Mutations in an antibody Fv modelled against a Sphingomonas chungangi STAS/SEC14 domain-containing protein

A methionine, set among leucines and a proline on one face of a helix, marked the binding site on the target, a STAS/SEC14 domain-containing protein from Sphingomonas chungangi. An acidic loop near the N-terminus and the proline-rich C-terminal tail flanked this greasy patch. All structures were computed, and every statement about binding is a prediction drawn from the modelled interface, not a measurement.

Target sequence: MIERVWDEETGIIYVSGLGEWTQADVDDHYSALRRMIGDLRREGKPIRVLSDISQATRQGYAREEHILTQMRRTFRAGDRVAMVTAGASDKAYVRSIVTGLDIAVFASKLPAEMWLLLDEVGAPPPSP

Starting Fv: VH: QVQLVQSGAELKKPGSSVKVSCKASGYNLERAIFNWVKQAPGQGLEWIGRIFRLNGKTHYNQDFKDKATLTVDKSTNTAYMELSSLRSEDTAVYYCARLLAYVLYDWGQGTLVTVSS VL: DIQMTQSPSTLSASVGDRVTITCKASENVDIYLSWYQQKPGKAPKLLIYGISYLLTGVPSRFSGSGSGTDFTLTISSLQPDDFATYYCGQSKGPPITFGQGTKVEVK

The two are predicted to dock like this:
Amino acid sequence: MIERVWDEETGIIYVSGLGEWTQADVDDHYSALRRMIGDLRREGKPIRVLSDISQATRQGYAREEHILTQMRRTFRAGDRVAMVTAGASDKAYVRSIVTGLDIAVFASKLPAEMWLLLDEVGAPPPSP
Amino acid sequence: QVQLVQSGAELKKPGSSVKVSCKASGYNLERAIFNWVKQAPGQGLEWIGRIFRLNGKTHYNQDFKDKATLTVDKSTNTAYMELSSLRSEDTAVYYCARLLAYVLYDWGQGTLVTVSS
Amino acid sequence: DIQMTQSPSTLSASVGDRVTITCKASENVDIYLSWYQQKPGKAPKLLIYGISYLLTGVPSRFSGSGSGTDFTLTISSLQPDDFATYYCGQSKGPPITFGQGTKVEVK
Repeated sequence: MIERVWDEETGIIYVSGLGEWTQADVDDHYSALRRMIGDLRREGKPIRVLSDISQATRQGYAREEHILTQMRRTFRAGDRVAMVTAGASDKAYVRSIVTGLDIAVFASKLPAEMWLLLDEVGAPPPSP
Repeated sequence: QVQLVQSGAELKKPGSSVKVSCKASGYNLERAIFNWVKQAPGQGLEWIGRIFRLNGKTHYNQDFKDKATLTVDKSTNTAYMELSSLRSEDTAVYYCARLLAYVLYDWGQGTLVTVSS
Repeated sequence: DIQMTQSPSTLSASVGDRVTITCKASENVDIYLSWYQQKPGKAPKLLIYGISYLLTGVPSRFSGSGSGTDFTLTISSLQPDDFATYYCGQSKGPPITFGQGTKVEVK
């Protein structure tokens, strides 16, 4: 199951991914996410996404490659995208998968939110 | 970098009111969340409440709901706290602070309010 | 409201000492635990957020640990600049609440 919510107070799109996903789950998610992002871009708003996958299982190679394709189609330069994992082991795993994408990976939600909200050009993610 | 600059010290008589200002400067202030914190002499920190710059929404500590009124002027990025019906126990340093990711990240220099007869 | 209890209230230490301050919450505060430093006549200053994340510019001799309700701030080798009062604070839900403070003073 994958859900997405726009939080007007923070200016963050919160994504929550639970368990194992079908290709339809992923496609439906990214279709809805691209609509939401499109609306925000038309309003002149910056795109900041927190994708909480701390309750997700590892999806496997084929699903992960499909997700990467969807990310490339969805995000642009200047967007800030943070992924939140269950812990250090999963952080390292997800980091290896998203290598080559402009995505920051965190082992907990609070430093991810801190990074998304700091509007400093070139600011690195906080240390674990 | 965000800076918070507060108005100067106030000396007040019991029963009067005071309005303390907190002007924010810097970047990324559209969704600033201004918080107010009381520190009585020799005491710890007590949260009063917060106001959202974006929409004027407020959250109050129940202990301060009838004491403090929070407002914000979006055009100047200035938050205000008004304390009513001042009493001697309202003597304290009052801080404004900006909430970022559930943390009081930036702090003003504080405003001493002294209430004496 | 979530009550935060800090110990000790006062701690005498020398430069080079390892300093440990504890903070206990009356209920689970999840990751929403922060540590602040305050020097006389100055505003509090954020040191650590999310239990263990050091703010940029905070010396690595500071560390935070704990989970749920029990939290610790550690200074591995106390420096002259570290004599101050330290507060833990929780922000899981309003109201935001703080420990009563720990004053670290020269032995």

Antibody residues are marked HC (heavy chain) or LC (light chain) and numbered sequentially along each chain, without an antibody numbering scheme. Residues with no chain label belong to the target. Each design was made from, and compared with, the best one so far, called the working design, which was initially the starting Fv.

(1) This design had glutamate in place of HC Arg31 (CDR-H1) and asparagine in place of HC Phe52 (CDR-H2). The arginine had hydrogen-bonded to the backbone of Glu8 and lain against Thr10 and Gly11, close to the like charge of Lys45, while the phenylalanine had rested on Glu9. In terms of predicted binding, the pair was a large step backward from the working design, and it was discarded. The complex could not be modelled reliably. A carboxylate beside Glu8 and Glu9 may have been repelled, although the loss of the aromatic ring could also have contributed.

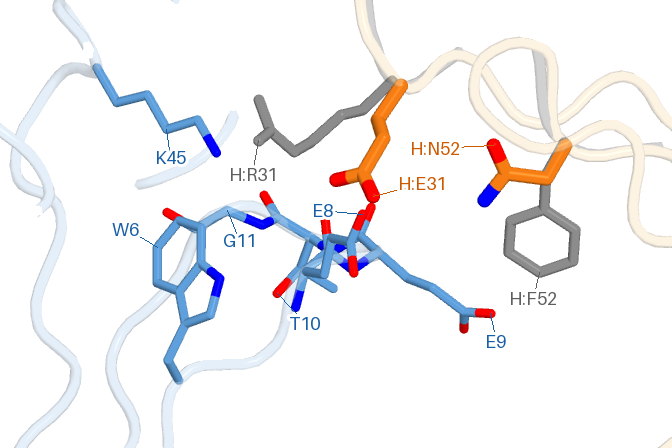
HC Arg31 to glutamate and HC Phe52 to asparagine, overlaid on the earlier pose near Glu8, Glu9 and Lys45, with old side chains gray, new ones orange and target residues blue. These views use one predicted model apiece and draw its polar contacts as dashes; the text follows the consensus of the predictions, so the two can differ.

(2) Arginine in place of HC Leu100 (CDR-H3) was combined with asparagine in place of LC Ile31 (CDR-L1). The leucine had nestled against Met114, Leu117 and Leu118, and the isoleucine against Leu110. The variant probably bound the target far worse, according to the prediction, and was dropped. Its position on the target was uncertain. Both mutations put polar groups against the nonpolar helix face, where a charged arginine would plausibly be costly to bury.

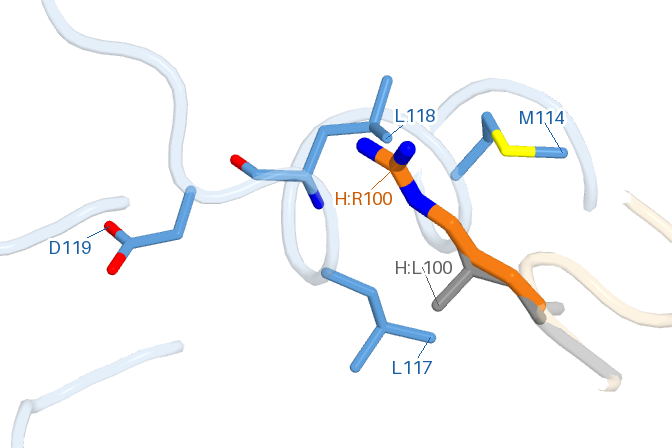
HC Leu100 to arginine, overlaid on the earlier pose beside Met114, Leu117 and Leu118.

(3) CDR-H3 received lysine in place of HC Ala101, which had touched Glu113 and Met114, and histidine in place of HC Tyr105, which had covered Met114 and Leu118. Predicted binding with these mutations worsened greatly, and neither was kept. No dependable pose emerged. Although lysine might have paired with Glu113, it may have been too long for the space beside the helix, and histidine offered Met114 a smaller, more polar ring.

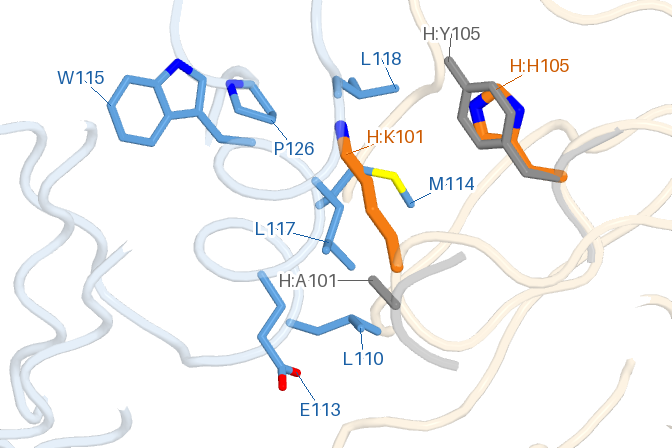
HC Ala101 to lysine and HC Tyr105 to histidine, overlaid on the earlier pose near Glu113, Met114 and Leu118.

(4) The only mutation was tryptophan in place of LC Gly50 (CDR-L2), which had just grazed Leu110. For modelled binding, this was a major setback, and the glycine stayed. The Fv could not be placed with confidence. The likeliest explanation was steric: a gap occupied by glycine, close to the helix, probably could not hold an indole ring.

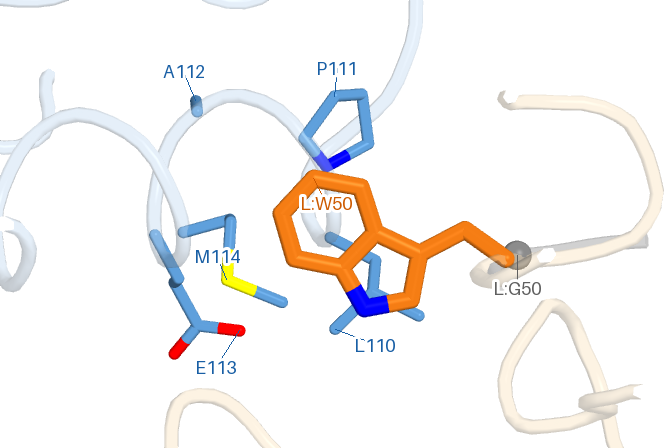
LC Gly50 to tryptophan, overlaid on the earlier pose beside Leu110, Pro111 and Met114.

(5) Threonine in place of HC Tyr105 was paired with isoleucine in place of LC Tyr53 (CDR-L2). The HC tyrosine had lain over Met114 and Leu118, and the LC tyrosine had hydrogen-bonded to Ser108 while leaning on Pro111 and Pro128. The variant was predicted to bind far worse and was set aside. Its modelled pose was unreliable. Short, branched side chains presumably could not cover the same surface as flat rings, but the two effects were not separated.

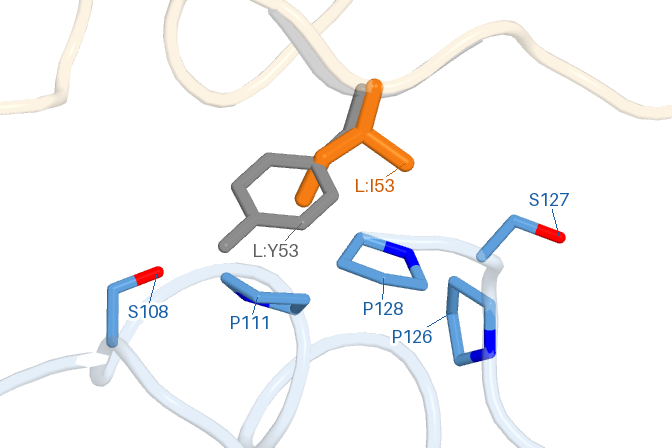
LC Tyr53 to isoleucine, overlaid on the earlier pose near Ser108, Pro111 and Pro128.

(6) This design carried asparagine in place of HC Tyr27 (CDR-H1) and isoleucine in place of HC Ala101. The tyrosine had contacted Asp119 and Glu120, with a hydrogen bond to the latter, and the alanine had sat against Glu113 and Met114. Computed binding worsened, and the working design was retained. New contacts could not be assigned with confidence. As in design 3, a larger residue at HC 101 may have crowded the helix, though removal of the ring at HC 27 was also a possible cause.

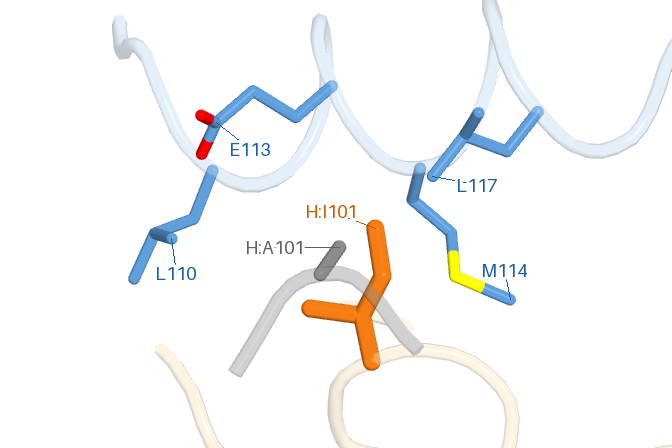
HC Ala101 to isoleucine, with Leu110, Glu113, Met114 and Leu117.

(7) Isoleucine in place of HC Val103 (CDR-H3), which had only skimmed Met114, accompanied leucine in place of LC Tyr53, the partner of Ser108, Pro111 and Pro128. In terms of predicted binding, this was a step backward, and both mutations were discarded. The modelling gave no trustworthy arrangement. Leucine could neither hydrogen-bond through its side chain nor offer the prolines a flat face, and the extra carbon at HC 103 may also have fitted poorly.

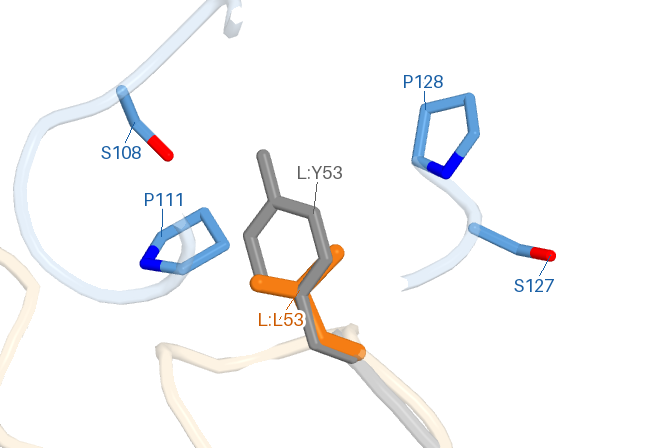
LC Tyr53 to leucine, overlaid on the earlier pose near Ser108, Pro111 and Pro128.

(8) The mutations were phenylalanine in place of HC Tyr27, which had contacted Asp119 and Glu120, and valine in place of LC Ile31, which had contacted Leu110. The variant probably bound about equally, as modelled, and was not adopted. The phenylalanine stayed on Asp119 but lost Glu120, and the valine scarcely reached Leu110. Neither the hydrogen bond to Glu120 nor the full bulk of the isoleucine therefore seemed essential.

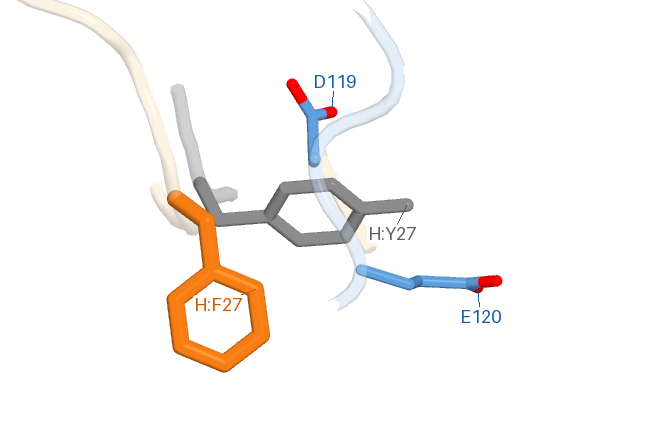
HC Tyr27 to phenylalanine, with Asp119 and Glu120.

(9) This design had methionine in place of HC Leu99, a CDR-H3 residue with no persistent contact to the target. Predicted binding improved, and it became the working design. The methionine made no lasting contact either, and the neighbouring HC Leu100 lost its hold on Leu117. The contacts did not explain the gain; an indirect effect on the shape of the loop was one possibility.

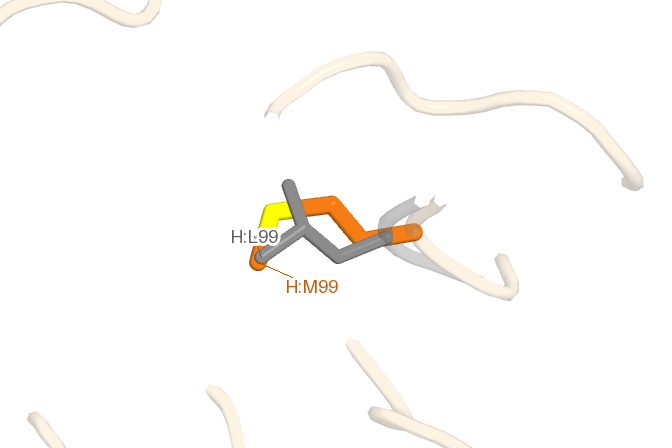
HC Leu99 to methionine, with no target residue near enough to be drawn.

(10) Histidine was put in place of HC Tyr102 (CDR-H3). The tyrosine had lain on Leu110 in the starting Fv but now only brushed Glu113. In terms of computed binding, the mutation was an improvement over the working design, and it was carried forward. The histidine had no consistent partner on the target in this model. The smaller ring may have let the loop settle more comfortably, but no new contact accounted for the result.

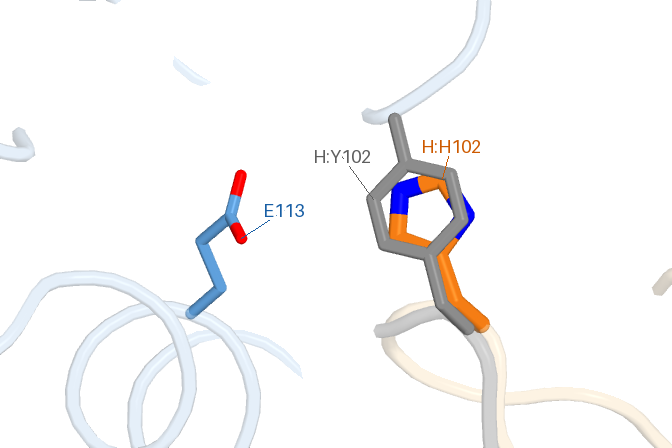
HC Tyr102 to histidine, with Glu113.

(11) Glutamate in place of LC Ile31 was combined with asparagine in place of LC Tyr53. The isoleucine had rested on Leu110, and the tyrosine had engaged Ser108, Pro111 and Pro128. The variant was predicted to bind better and became the working design. The glutamate remained against Leu110 and added a hydrogen bond to its backbone, whereas the asparagine kept only Pro111. Backbone amides at the start of a helix lack partners within it and suit a carboxylate, so the glutamate may have acted as a cap, although it was not tested alone.

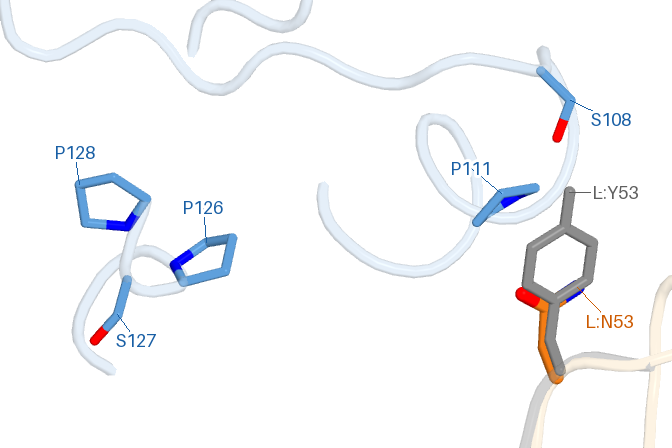
LC Tyr53 to asparagine, with Ser108, Pro111 and Pro128.

(12) The single mutation was valine in place of LC Leu55 (CDR-L2), which had not been in regular contact with the target. Predicted binding held, and the leucine was kept. The valine also stayed clear of the target, as might be expected of a conservative exchange outside the contact surface.

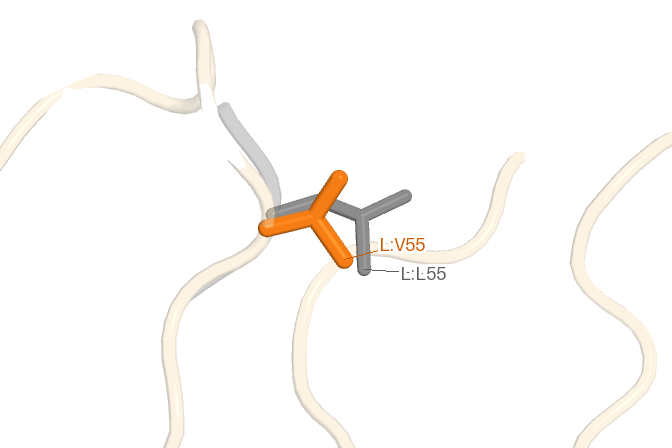
LC Leu55 to valine, with no target residue near enough to be drawn.

(13) This design had isoleucine in place of HC Ala32 (CDR-H1), which had no stable target partner, and serine in place of HC Phe52, which had rested on Glu9. For modelled binding, the pair was neither a gain nor a loss, and it was not carried forward. The isoleucine found no partner and the serine hardly reached Glu9. HC Lys57 lost its salt bridge to Glu9, and HC Tyr27 and LC Asn53 no longer lay against Glu120 and Pro111, respectively. Meanwhile, LC Glu31 gained hydrogen bonds to Ser108 and the Lys109 backbone. These shifts may have offset one another, and the ring at HC 52 appeared dispensable in this setting.

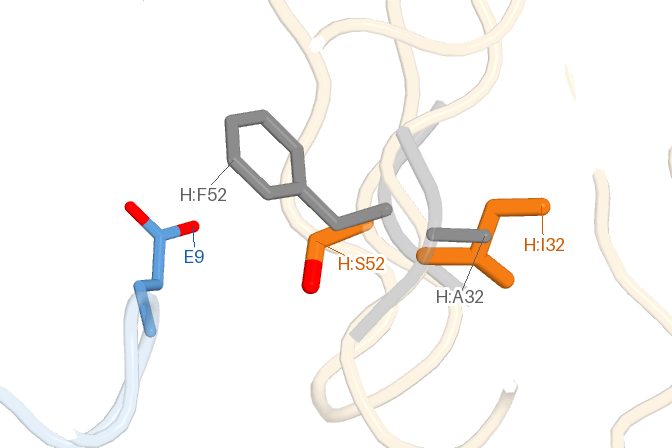
HC Phe52 to serine and HC Ala32 to isoleucine, with Glu9.

(14) Glutamine in place of HC Asn28 (CDR-H1) was paired with tryptophan in place of the framework residue LC Tyr49. The asparagine had by then only grazed Arg48 and Leu117, while the tyrosine had covered Leu110, Pro111 and Met114. The variant probably bound about equally in the model, so the working design stood. The glutamine met Asp119, the tryptophan kept the tyrosine's partners and added Pro126, and LC Glu31 hydrogen-bonded to Ser108. However, HC Tyr27 slipped off Glu120 and LC Asn53 off Pro111. A larger ring seemed to fit at LC 49, but without net benefit in this pairing.

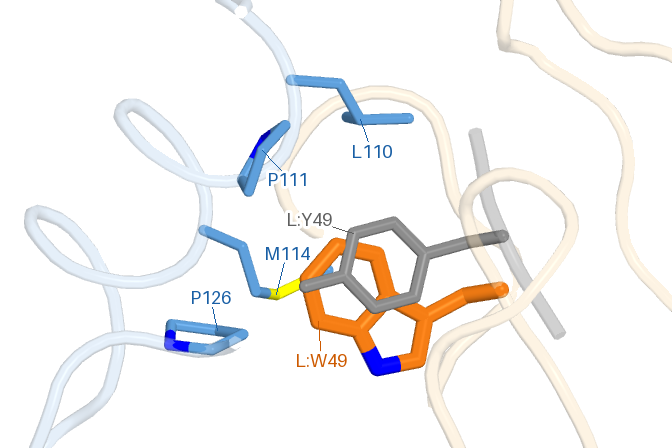
LC Tyr49 to tryptophan, with Leu110, Pro111, Met114 and Pro126.

(15) Phenylalanine was placed in CDR-L3 in place of LC Lys92, which had made no sustained contact with the target. Computed binding held, and the mutation was not adopted. The phenylalanine did not engage the target either. Elsewhere, HC Val103 met Leu110, and LC Glu31 hydrogen-bonded to Ser108 and the Lys109 backbone. Such additions did not translate into a predicted gain and may have reflected small shifts in pose.

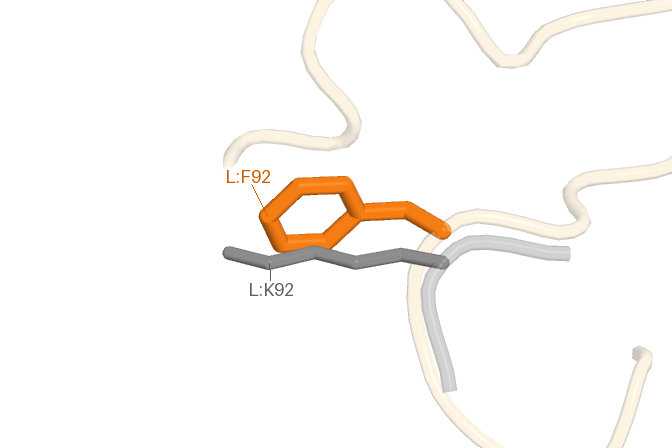
LC Lys92 to phenylalanine, with no target residue near enough to be drawn.

(16) CDR-L2 received alanine in place of LC Gly50, which had lightly touched Leu110, and tyrosine in place of LC Asn53, which had contacted Pro111. In terms of predicted binding, the pair was an improvement, and it became the working design. The alanine settled against Leu110, while LC Tyr49 lost that contact. The restored tyrosine spanned Pro111 and Pro128, and Ser108, its original hydrogen-bond partner, now paired with LC Glu31. A methyl group plausibly filled a gap too small for tryptophan, and an aromatic face suited the prolines, but their contributions were not isolated.

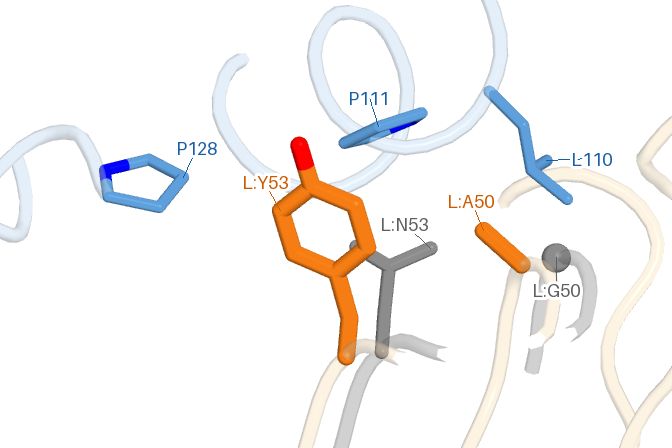
LC Asn53 to tyrosine and LC Gly50 to alanine, with Leu110, Pro111 and Pro128.

(17) This design had histidine in place of HC Asn55 (CDR-H2), which had only just reached Glu9, and tryptophan in place of LC Tyr53, which had lain on Pro111 and Pro128. The variant was predicted to bind about equally and was not kept. The histidine lay against Glu9 and hydrogen-bonded to it, but the salt bridge from HC Lys57 disappeared. The tryptophan retained both prolines and extended to Phe106 and Pro126. Glu9 seemed merely to have exchanged partners, and the broader aromatic contact brought no evident net advantage.

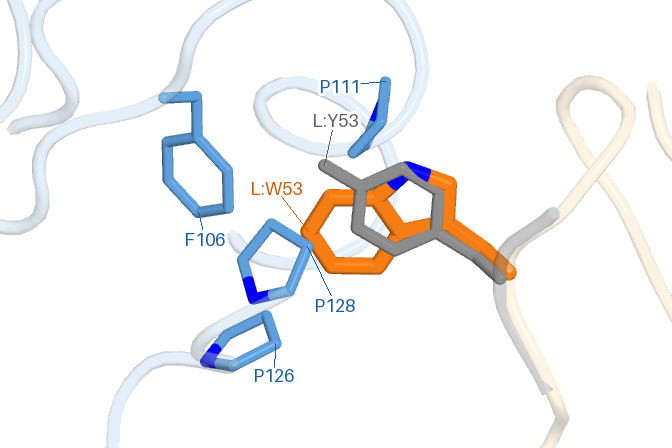
LC Tyr53 to tryptophan, with Phe106, Pro111, Pro126 and Pro128.

Design 16 was the best overall, with a confidently modelled interface and far better predicted binding than the starting Fv. It differed from the start by HC Met99, HC His102, LC Glu31 and LC Ala50, with LC 53 having returned to tyrosine.

Final Fv: VH: QVQLVQSGAELKKPGSSVKVSCKASGYNLERAIFNWVKQAPGQGLEWIGRIFRLNGKTHYNQDFKDKATLTVDKSTNTAYMELSSLRSEDTAVYYCARMLAHVLYDWGQGTLVTVSS VL: DIQMTQSPSTLSASVGDRVTITCKASENVDEYLSWYQQKPGKAPKLLIYAISYLLTGVPSRFSGSGSGTDFTLTISSLQPDDFATYYCGQSKGPPITFGQGTKVEVK

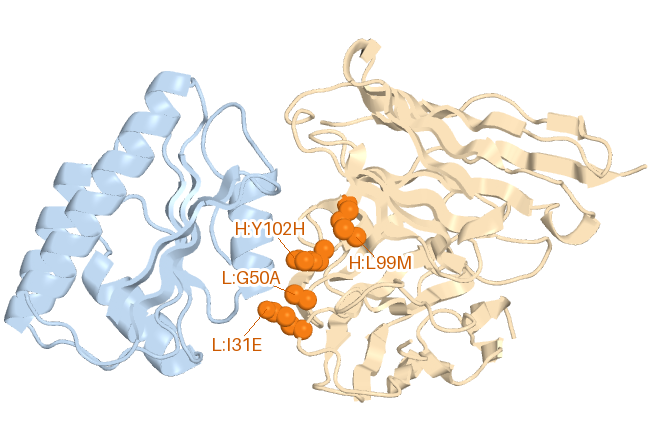
The whole final complex, with the target pale blue, the Fv pale orange and side chains that differ from the start as orange spheres.

The predictions favored close, largely nonpolar coverage of the target helix. Met114 was enclosed by HC Leu100, Ala101, Val103 and Tyr105 together with LC Tyr49, and HC Tyr105 also covered Leu118. Leu110 met LC Ala50, LC Tyr32 and, in the final model, HC His102. At the start of the helix, the favored designs had a hydrogen-bond acceptor, LC Glu31, which came to engage Ser108 and the backbone of Lys109 and Leu110. Pro111 and Pro128 were well served by an aromatic ring at LC 53, although asparagine was tolerated there alongside LC Glu31. Methionine at HC 99 and histidine at HC 102 were each favored for reasons the contacts left unclear.

On the acidic loop, the predictions supported keeping HC Arg31 against the Glu8 backbone, while the partners of Glu9 appeared more interchangeable. They argued most directly against tryptophan at LC 50. From paired mutations only, they also cautioned against a negative charge at HC 31, a positive charge at HC 100, large side chains at HC 101, smaller polar residues at HC 105 and aliphatic residues at LC 53.